An antibody Fv against L-dopachrome isomerase from Trichuris muris

The starting design was an antibody Fv, made of heavy-chain (HC) and light-chain (LC) variable domains, modelled against helices and adjoining loops of Trichuris muris L-dopachrome isomerase.

Target: MPMITVASSVPADQIPVEFCSLLTDLLAAMLQKPRERVVVHLMSDQRVRVGNSDEPSVVASLSSIGKIGADFNQEHLNQLCSFFRKHLNVSPKNTVVRFVDLIPINVAWNGQLRDK

Starting design: VH: DVQLQESGPSLVKPSQTLSLTCSVTGDSIKNSKWSWIRKFPGNRLEYMGYVRYKGLTFYNPSLKSRISITRDTSKNQYYLDLNSVTTEDTATYYCANLNKAYWGQGTLVTVSA VL: DIVLTQSPATLSVTPGNSVSLSCRASQSVFHHLHWYQQKSHESPRLLIKFVIVLESGIPSRFSGSGSGTDFTLSINSVETEDFGMYFCQQSYIDLETFGGGTKLEIK

The two are predicted to dock like this:
Amino acid sequence: MPMITVASSVPADQIPVEFCSLLTDLLAAMLQKPRERVVVHLMSDQRVRVGNSDEPSVVASLSSIGKIGADFNQEHLNQLCSFFRKHLNVSPKNTVVRFVDLIPINVAWNGQLRDK
Amino acid sequence: DVQLQESGPSLVKPSQTLSLTCSVTGDSIKNSKWSWIRKFPGNRLEYMGYVRYKGLTFYNPSLKSRISITRDTSKNQYYLDLNSVTTEDTATYYCANLNKAYWGQGTLVTVSA
Amino acid sequence: DIVLTQSPATLSVTPGNSVSLSCRASQSVFHHLHWYQQKSHESPRLLIKFVIVLESGIPSRFSGSGSGTDFTLSINSVETEDFGMYFCQQSYIDLETFGGGTKLEIK
Repeated sequence: MPMITVASSVPADQIPVEFCSLLTDLLAAMLQKPRERVVVHLMSDQRVRVGNSDEPSVVASLSSIGKIGADFNQEHLNQLCSFFRKHLNVSPKNTVVRFVDLIPINVAWNGQLRDK
Repeated sequence: DVQLQESGPSLVKPSQTLSLTCSVTGDSIKNSKWSWIRKFPGNRLEYMGYVRYKGLTFYNPSLKSRISITRDTSKNQYYLDLNSVTTEDTATYYCANLNKAYWGQGTLVTVSA
Repeated sequence: DIVLTQSPATLSVTPGNSVSLSCRASQSVFHHLHWYQQKSHESPRLLIKFVIVLESGIPSRFSGSGSGTDFTLSINSVETEDFGMYFCQQSYIDLETFGGGTKLEIK
């Protein structure tokens, strides 16, 4: 169950209405998971500060069962930074991403744990 | 339904400025990236640039000294100005929103003396 | 600039057969590669987003694969409506670029 939360200082009216659907498509490709299993949570208009900057910023958390770790995270970051730059006008220096490798028993959807 | 329609002259003389308008209906231009793309004879596509919220722009470096892309949100239109054209600027010009997969029908502009 | 090289330049096929079109990038674009179709006198039509994601309304006989620098568009059982130009396009960097195209024509 891929999930991303995106907290951004960018106002809602400056974010394309297709942002969440496009990010769903990107995550499905990146993590090799069906689009139907991808969750995108966008929080616009947030008070977010990265270091000493007042520039537009993003704090994101990407979680998945698998495809997270040393062999994957840099490629995920490159793609997410490109996406946030293009759609939010947020530079990589103002983008923070946490990666979370989920254990199946700690993920639930549709009334069931993902461990089967 | 969303429609993009290019308008402007079909013939421009060398050294003049090529000016085109894209009229957008069915969606607001305020909150997305709105691009110009041209197709040369021989089917080569070239990304020219975009304008986005707050009027921020990006231009293809090969055109940067000659290109201007602007918008008027009250008319829901955006514009291309390409200065100092030559016959090598003859192409079909498209307005487009690549994020939403919107394309205009394209307008052929011929640069000829 | 990221150069996209498409091959072959022309591909002749009998309807009913399957084909694969190649796109190679001069540097990695990861999954930021998209496929368009353009028929004569029409605007480009998005087929596939992010290598594998089929655009709404596009027949399932179209599919994409690859990552990084090597990408393939596959058409299973080509139909007469599929003939035309096919372009790849990358969106990884601000200067988005298109491939030179592959013409799919009837054999």

Numbering is sequential along each chain, and residues without an HC or LC label belong to the target. The LC covered the helices: LC F50 lay against D25 and L26, LC F30, LC H31 and LC H32 gathered around Q79, and LC Y92 met S82. Salt bridges joined LC K49 to D25 and LC E96 to K86, while the HC reached Q14, E18, L22 and K86. All structures and binding outcomes described here came from computation rather than measurement.

Trial 1. HC L56M + LC I52V increased predicted affinity, and the variant became the current lead. HC L56 had made no lasting contact with the target, whereas the flexible methionine just reached N89. LC V52, one carbon smaller than isoleucine, still rested on A29. These small differences did not clearly explain the gain, and neither substitution could be credited alone.

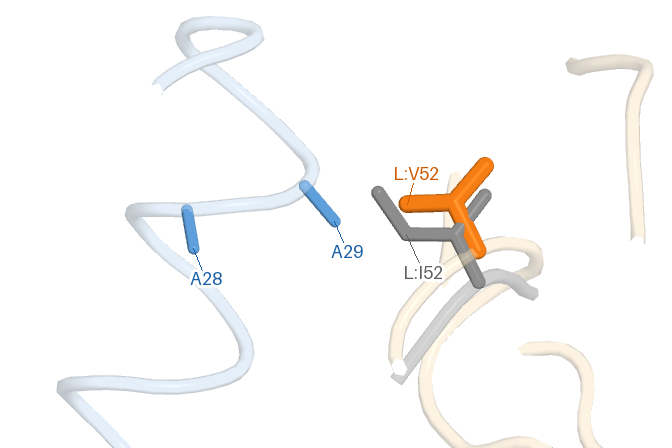
LC I52V is shown near target A28 and A29, with the old side chain gray, the new one orange and target residues blue. The close-ups each come from a single predicted structure, whose polar contacts are dashed; the description keeps to bonds found in a majority of the models.

Trial 2. LC F30Y + LC V52L was inferior to the current lead by the score. LC Y30 kept the ring's contacts with E75, N78 and Q79 and added a hydrogen bond to N78, while LC L52 stayed on A29. Nearby, however, LC H31 stopped packing against Q79, a loss that may have outweighed the new bond.

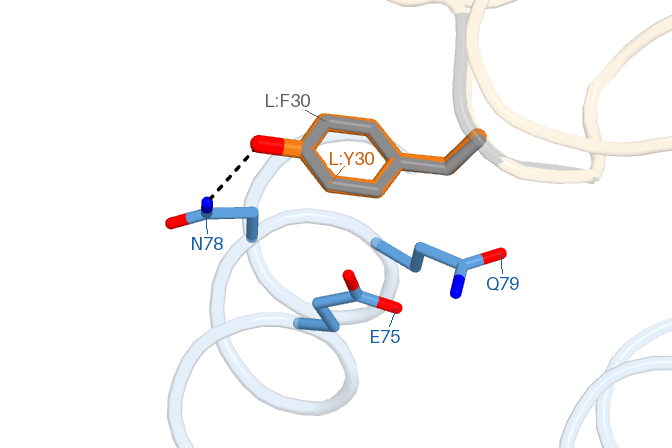
LC F30Y is shown with target E75, N78 and Q79.

Trial 3. With HC N31H + LC H31S, predicted affinity decreased sharply. LC S31 retained the backbone hydrogen bond to Q79 but lost histidine's side-chain bond to it and the packing against A29 and Q79, probably because serine was too short. HC H31 exchanged packing on D13 for a hydrogen bond to its backbone. Elsewhere, HC R52 released the K86 backbone and HC K100 lost a salt bridge to E18.

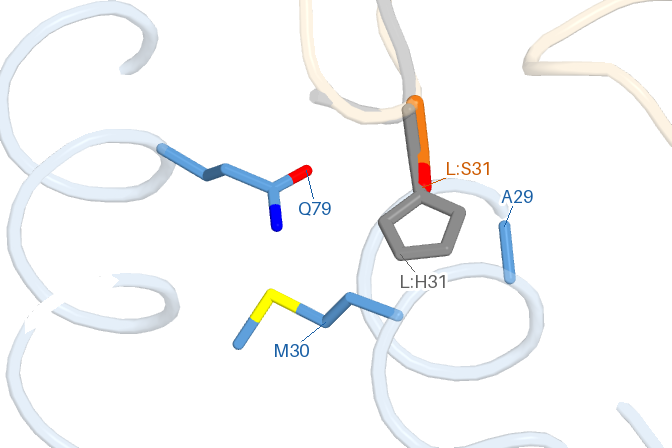
LC H31S is shown with target A29, M30 and Q79.

Trial 4. LC F30S + LC Y92F proved far inferior by the score. LC F92 preserved both the packing and the backbone hydrogen bond at S82. LC S30 touched Q79 and hydrogen-bonded to E75, but no longer covered E75 and N78 as the ring had, and LC V53 parted from R35. Loss of the broad aromatic surface at LC position 30 seemed the likelier cause.

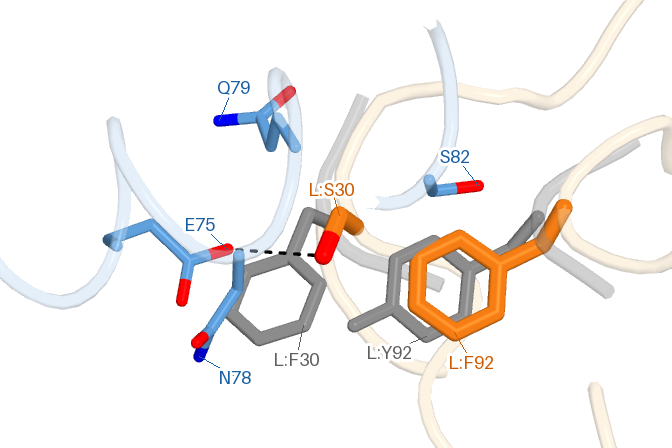
LC Y92F and LC F30S appear beside target E75, N78, Q79 and S82.

Trial 5. LC L54F + LC E96W greatly decreased predicted affinity, and the variant could not be reliably placed on the target. LC L54 had only grazed R35, but LC E96 had formed a salt bridge with K86. Replacing that carboxylate with a bulky neutral ring plausibly deprived the target lysine of its partner, although the new contacts remained unknown.

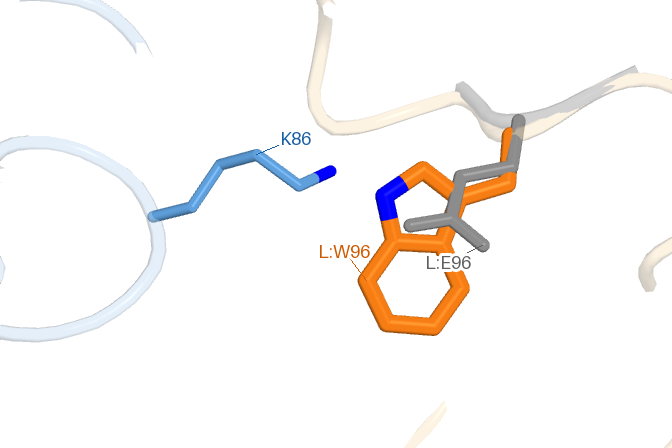
LC E96W is shown by target K86, with the variant laid onto the earlier design's pose.

Trial 6. HC R52K + LC F50L was markedly inferior by the score. HC K52 kept arginine's hydrogen bond to the K86 backbone but traded the one to the Q14 backbone for a bond to N89. LC L50 still met D25 and L26 and also reached A29. Despite new HC contacts with P16, V17 and H87, links from HC K33 to K86, HC K100 to E18 and LC V53 to D25 were lost. Even conservative substitutions apparently rearranged the wider interface.

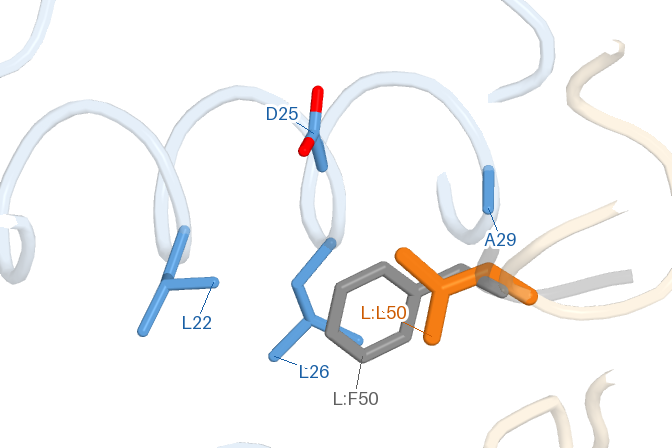
LC F50L is shown with target L22, D25, L26 and A29.

Trial 7. Predicted affinity decreased steeply with LC F50W + LC D94H, and no dependable binding arrangement emerged. LC F50 had fitted against D25 and L26, while LC D94 had only brushed K86. Tryptophan may have been too large for its site, and removing a negative charge near K86 may also have contributed.

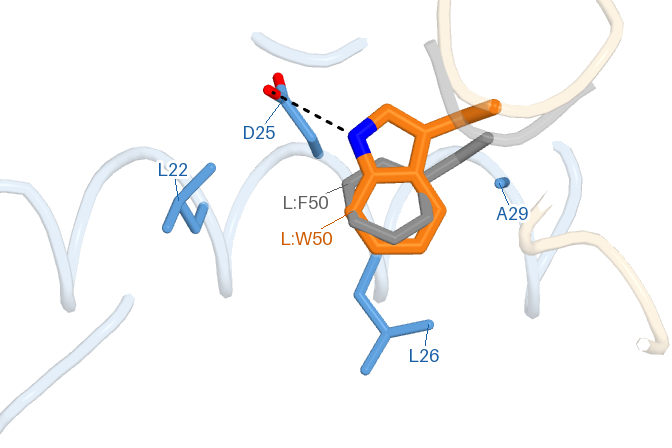
LC F50W appears beside target L22, D25, L26 and A29.

Trial 8. LC H32R + LC F50Y was far inferior by the score and left the binding geometry unresolved. Both original residues had touched L26, with LC H32 also meeting Q79 and LC F50 meeting D25. A charged group and a hydroxyl near that leucine could have been costly to bury, since both must shed water, but their effects were not separated.

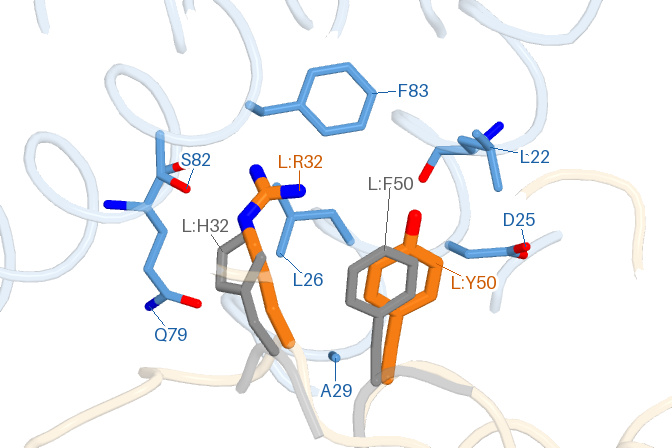
LC F50Y and LC H32R are overlaid on the earlier design's pose, among target L22, D25, L26, A29, Q79, S82 and F83.

Trial 9. HC K100R + LC H32F was superior by the score, and both substitutions entered the current lead. LC F32 kept histidine's contacts with L26 and Q79 and extended to S82 and F83. HC R100 still lay against E18, without lysine's salt bridge. LC K49 gained packing on D25, while LC H31 lost its packing on Q79 and LC V53 left R35. A nonpolar ring beside L26 and F83 offered the most plausible explanation, though it was not tested alone.

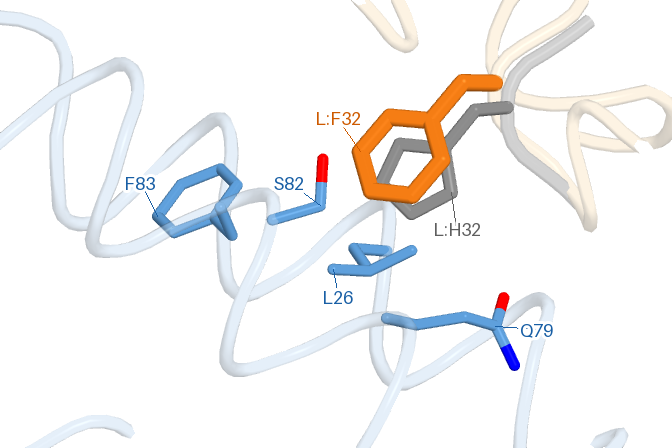
LC H32F is shown with target L26, Q79, S82 and F83.

Trial 10. HC N31W + HC S32L brought a large decrease in predicted affinity, with no trustworthy model of the complex. In the current lead, HC N31 rested on D13 and HC S32 hydrogen-bonded to E18. Leucine's side chain could not supply that bond, and the larger hydrophobic residues probably suited this acidic stretch poorly.

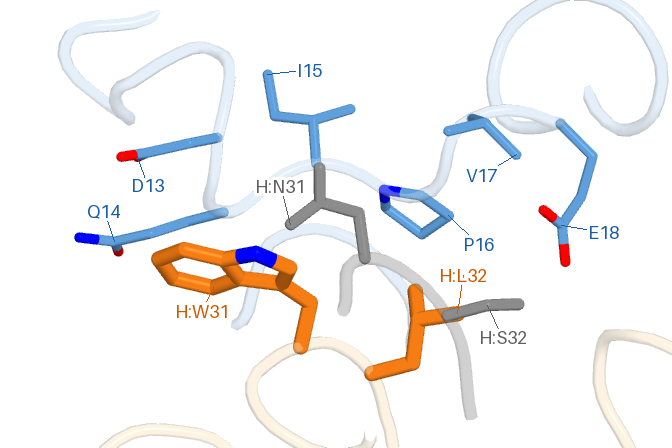
HC N31W and HC S32L appear along target residues D13 through E18.

Trial 11. HC Y53E + LC F50K was strongly inferior by the score, and its position on the target was uncertain. The substitutions removed the HC ring that lay on Q14 and the LC ring that covered L22, D25 and L26. Although lysine could in principle pair with D25, the neighboring leucines presumably favored a nonpolar partner.

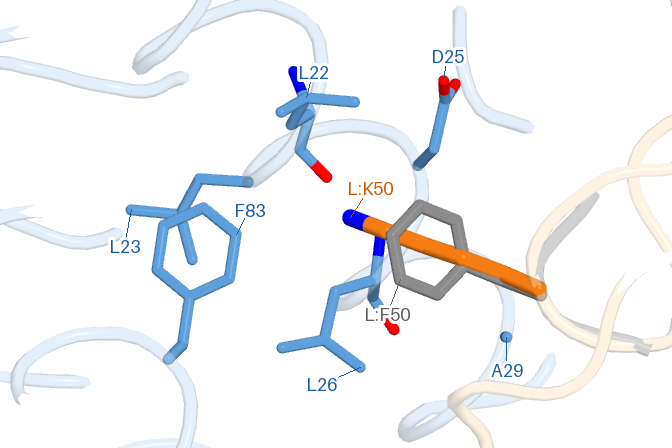
LC F50K is overlaid on the earlier design's pose, near target L22, L23, D25, L26, A29 and F83.

Trial 12. With HC N31R + HC N99R, predicted affinity decreased. HC R31 left D13, packed against V17 and hydrogen-bonded to the backbones of A12 and I15. HC R99 stayed on L22 but lost asparagine's packing and hydrogen bond with E18. No salt bridge replaced them, suggesting that a short, well-placed amide served E18 better than a long cation.

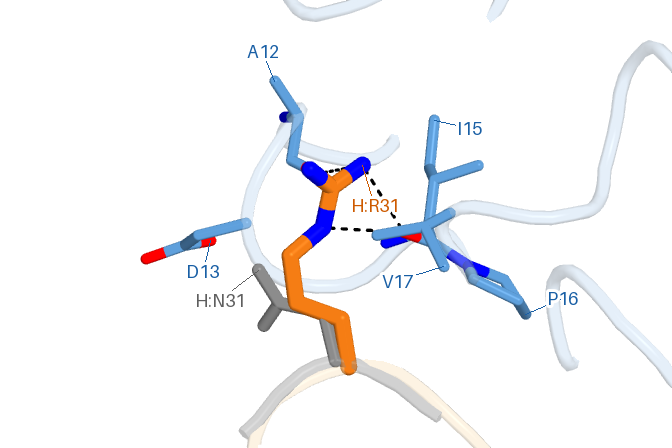
HC N31R is shown with target A12, D13, I15, P16 and V17.

Trial 13. HC R100K + LC F50R decreased predicted affinity severely and yielded no reliable bound structure. HC R100 had rested on E18, but lysine had also done so in earlier leads. Suspicion therefore fell mainly on LC R50, which put a charge where phenylalanine had covered L22, D25 and L26.

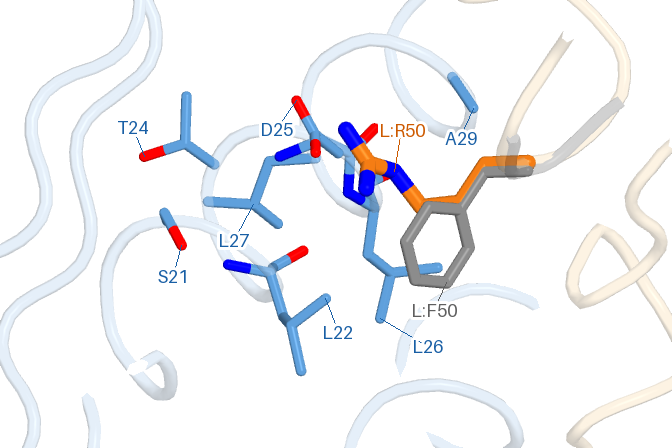
LC F50R is overlaid on the earlier design's pose, near target S21, L22, T24, D25, L26, L27 and A29.

Trial 14. LC H31T + LC V53S was inferior by the score. LC T31 preserved histidine's packing on A29 and its hydrogen bonds to Q79. LC S53 kept D25 and added R35, to which the LC L54 backbone also bonded. The only evident loss was between HC N31 and D13, so the contacts did not readily explain the result.

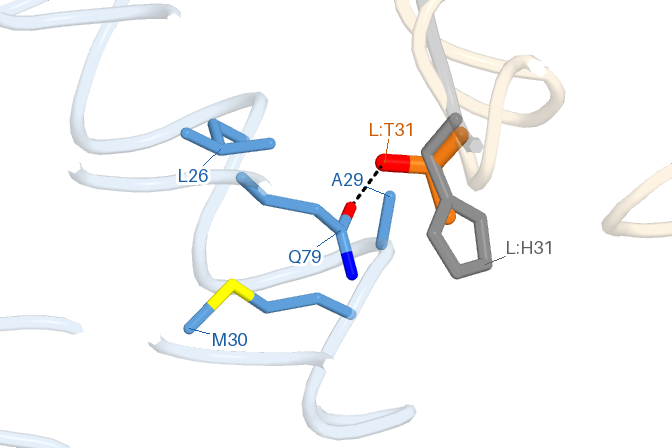
LC H31T appears beside target L26, A29, M30 and Q79.

Trial 15. Predicted affinity increased with HC K33F + LC V53L, which became the current lead. HC K33 had hydrogen-bonded to the K86 backbone while holding a like charge close to that lysine; phenylalanine instead packed against P16, K86 and H87. LC L53 reached R35 as well as D25. HC R52 and HC N99 gained hydrogen bonds to H87 and LC H31 met M30, though LC S91 lost its backbone bond to K86. Reduced repulsion and fuller packing may both have helped.

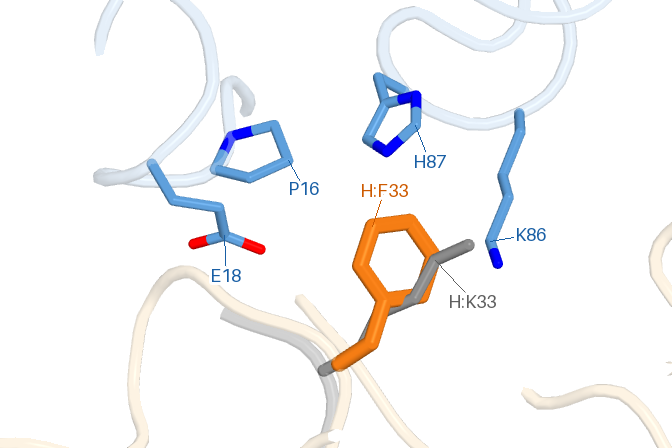
HC K33F is shown with target P16, E18, K86 and H87.

Trial 16. HC Y53L + LC K49R left predicted affinity essentially unchanged, and the current lead was retained. HC L53 kept tyrosine's contact with Q14 and added I15 and P16. LC R49 maintained the D25 salt bridge, touched L22 and avoided lysine's close approach to R35. HC K54 also gained contacts, including a salt bridge to D13, but this broader interface brought no clear advantage.

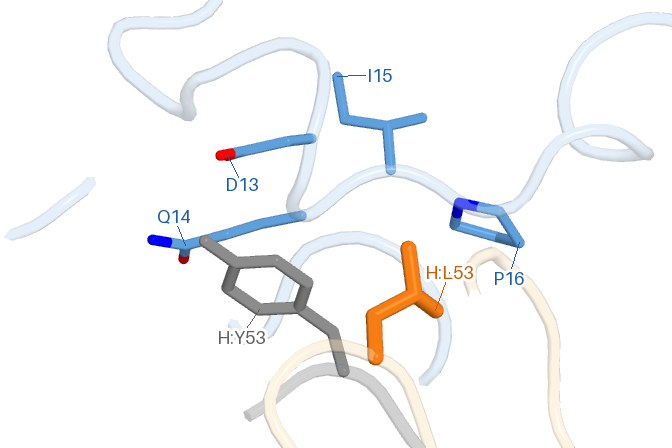
HC Y53L appears beside target D13, Q14, I15 and P16.

The best design was the lead from trial 15, far superior to the start by the score and confidently modelled on the target. It carried HC K33F + HC L56M + HC K100R + LC H32F + LC I52V + LC V53L.

Final design: VH: DVQLQESGPSLVKPSQTLSLTCSVTGDSIKNSFWSWIRKFPGNRLEYMGYVRYKGMTFYNPSLKSRISITRDTSKNQYYLDLNSVTTEDTATYYCANLNRAYWGQGTLVTVSA VL: DIVLTQSPATLSVTPGNSVSLSCRASQSVFHFLHWYQQKSHESPRLLIKFVVLLESGIPSRFSGSGSGTDFTLSINSVETEDFGMYFCQQSYIDLETFGGGTKLEIK

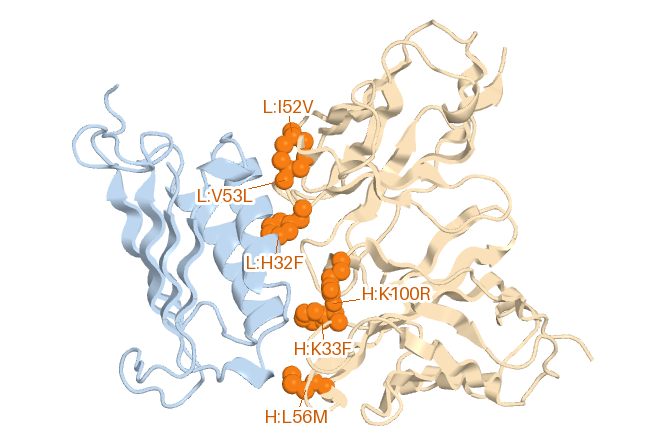
The final complex is shown with the target pale blue, the binder pale orange and the side chains that differ from the start as orange spheres.

Because substitutions came in pairs, preferences at single positions remained inferences. The predictions favored phenylalanine across much of the interface: at LC 50 over L22, D25 and L26, at LC 32 between L26, Q79 and S82, at LC 30 along E75, N78 and Q79, and at HC 33 against P16, K86 and H87. Aliphatic LC V52 and LC L53 completed the packing near A29 and R35. The favored polar partners were LC E96 for K86, a cation at LC 49 for D25, LC H31 for Q79, the short HC S32 and HC N99 for E18, and HC R52 for the target's backbone.

The predictions disfavored variants that replaced LC F50, even with leucine or another aromatic, shrank LC F30 or LC H31, removed the acid facing K86, or put bulky side chains at HC 31, HC 32 or HC 99. Overall, they favored nonpolar rings fitted closely among these polar anchors, and an extra hydrogen bond alone was no assurance of higher predicted affinity.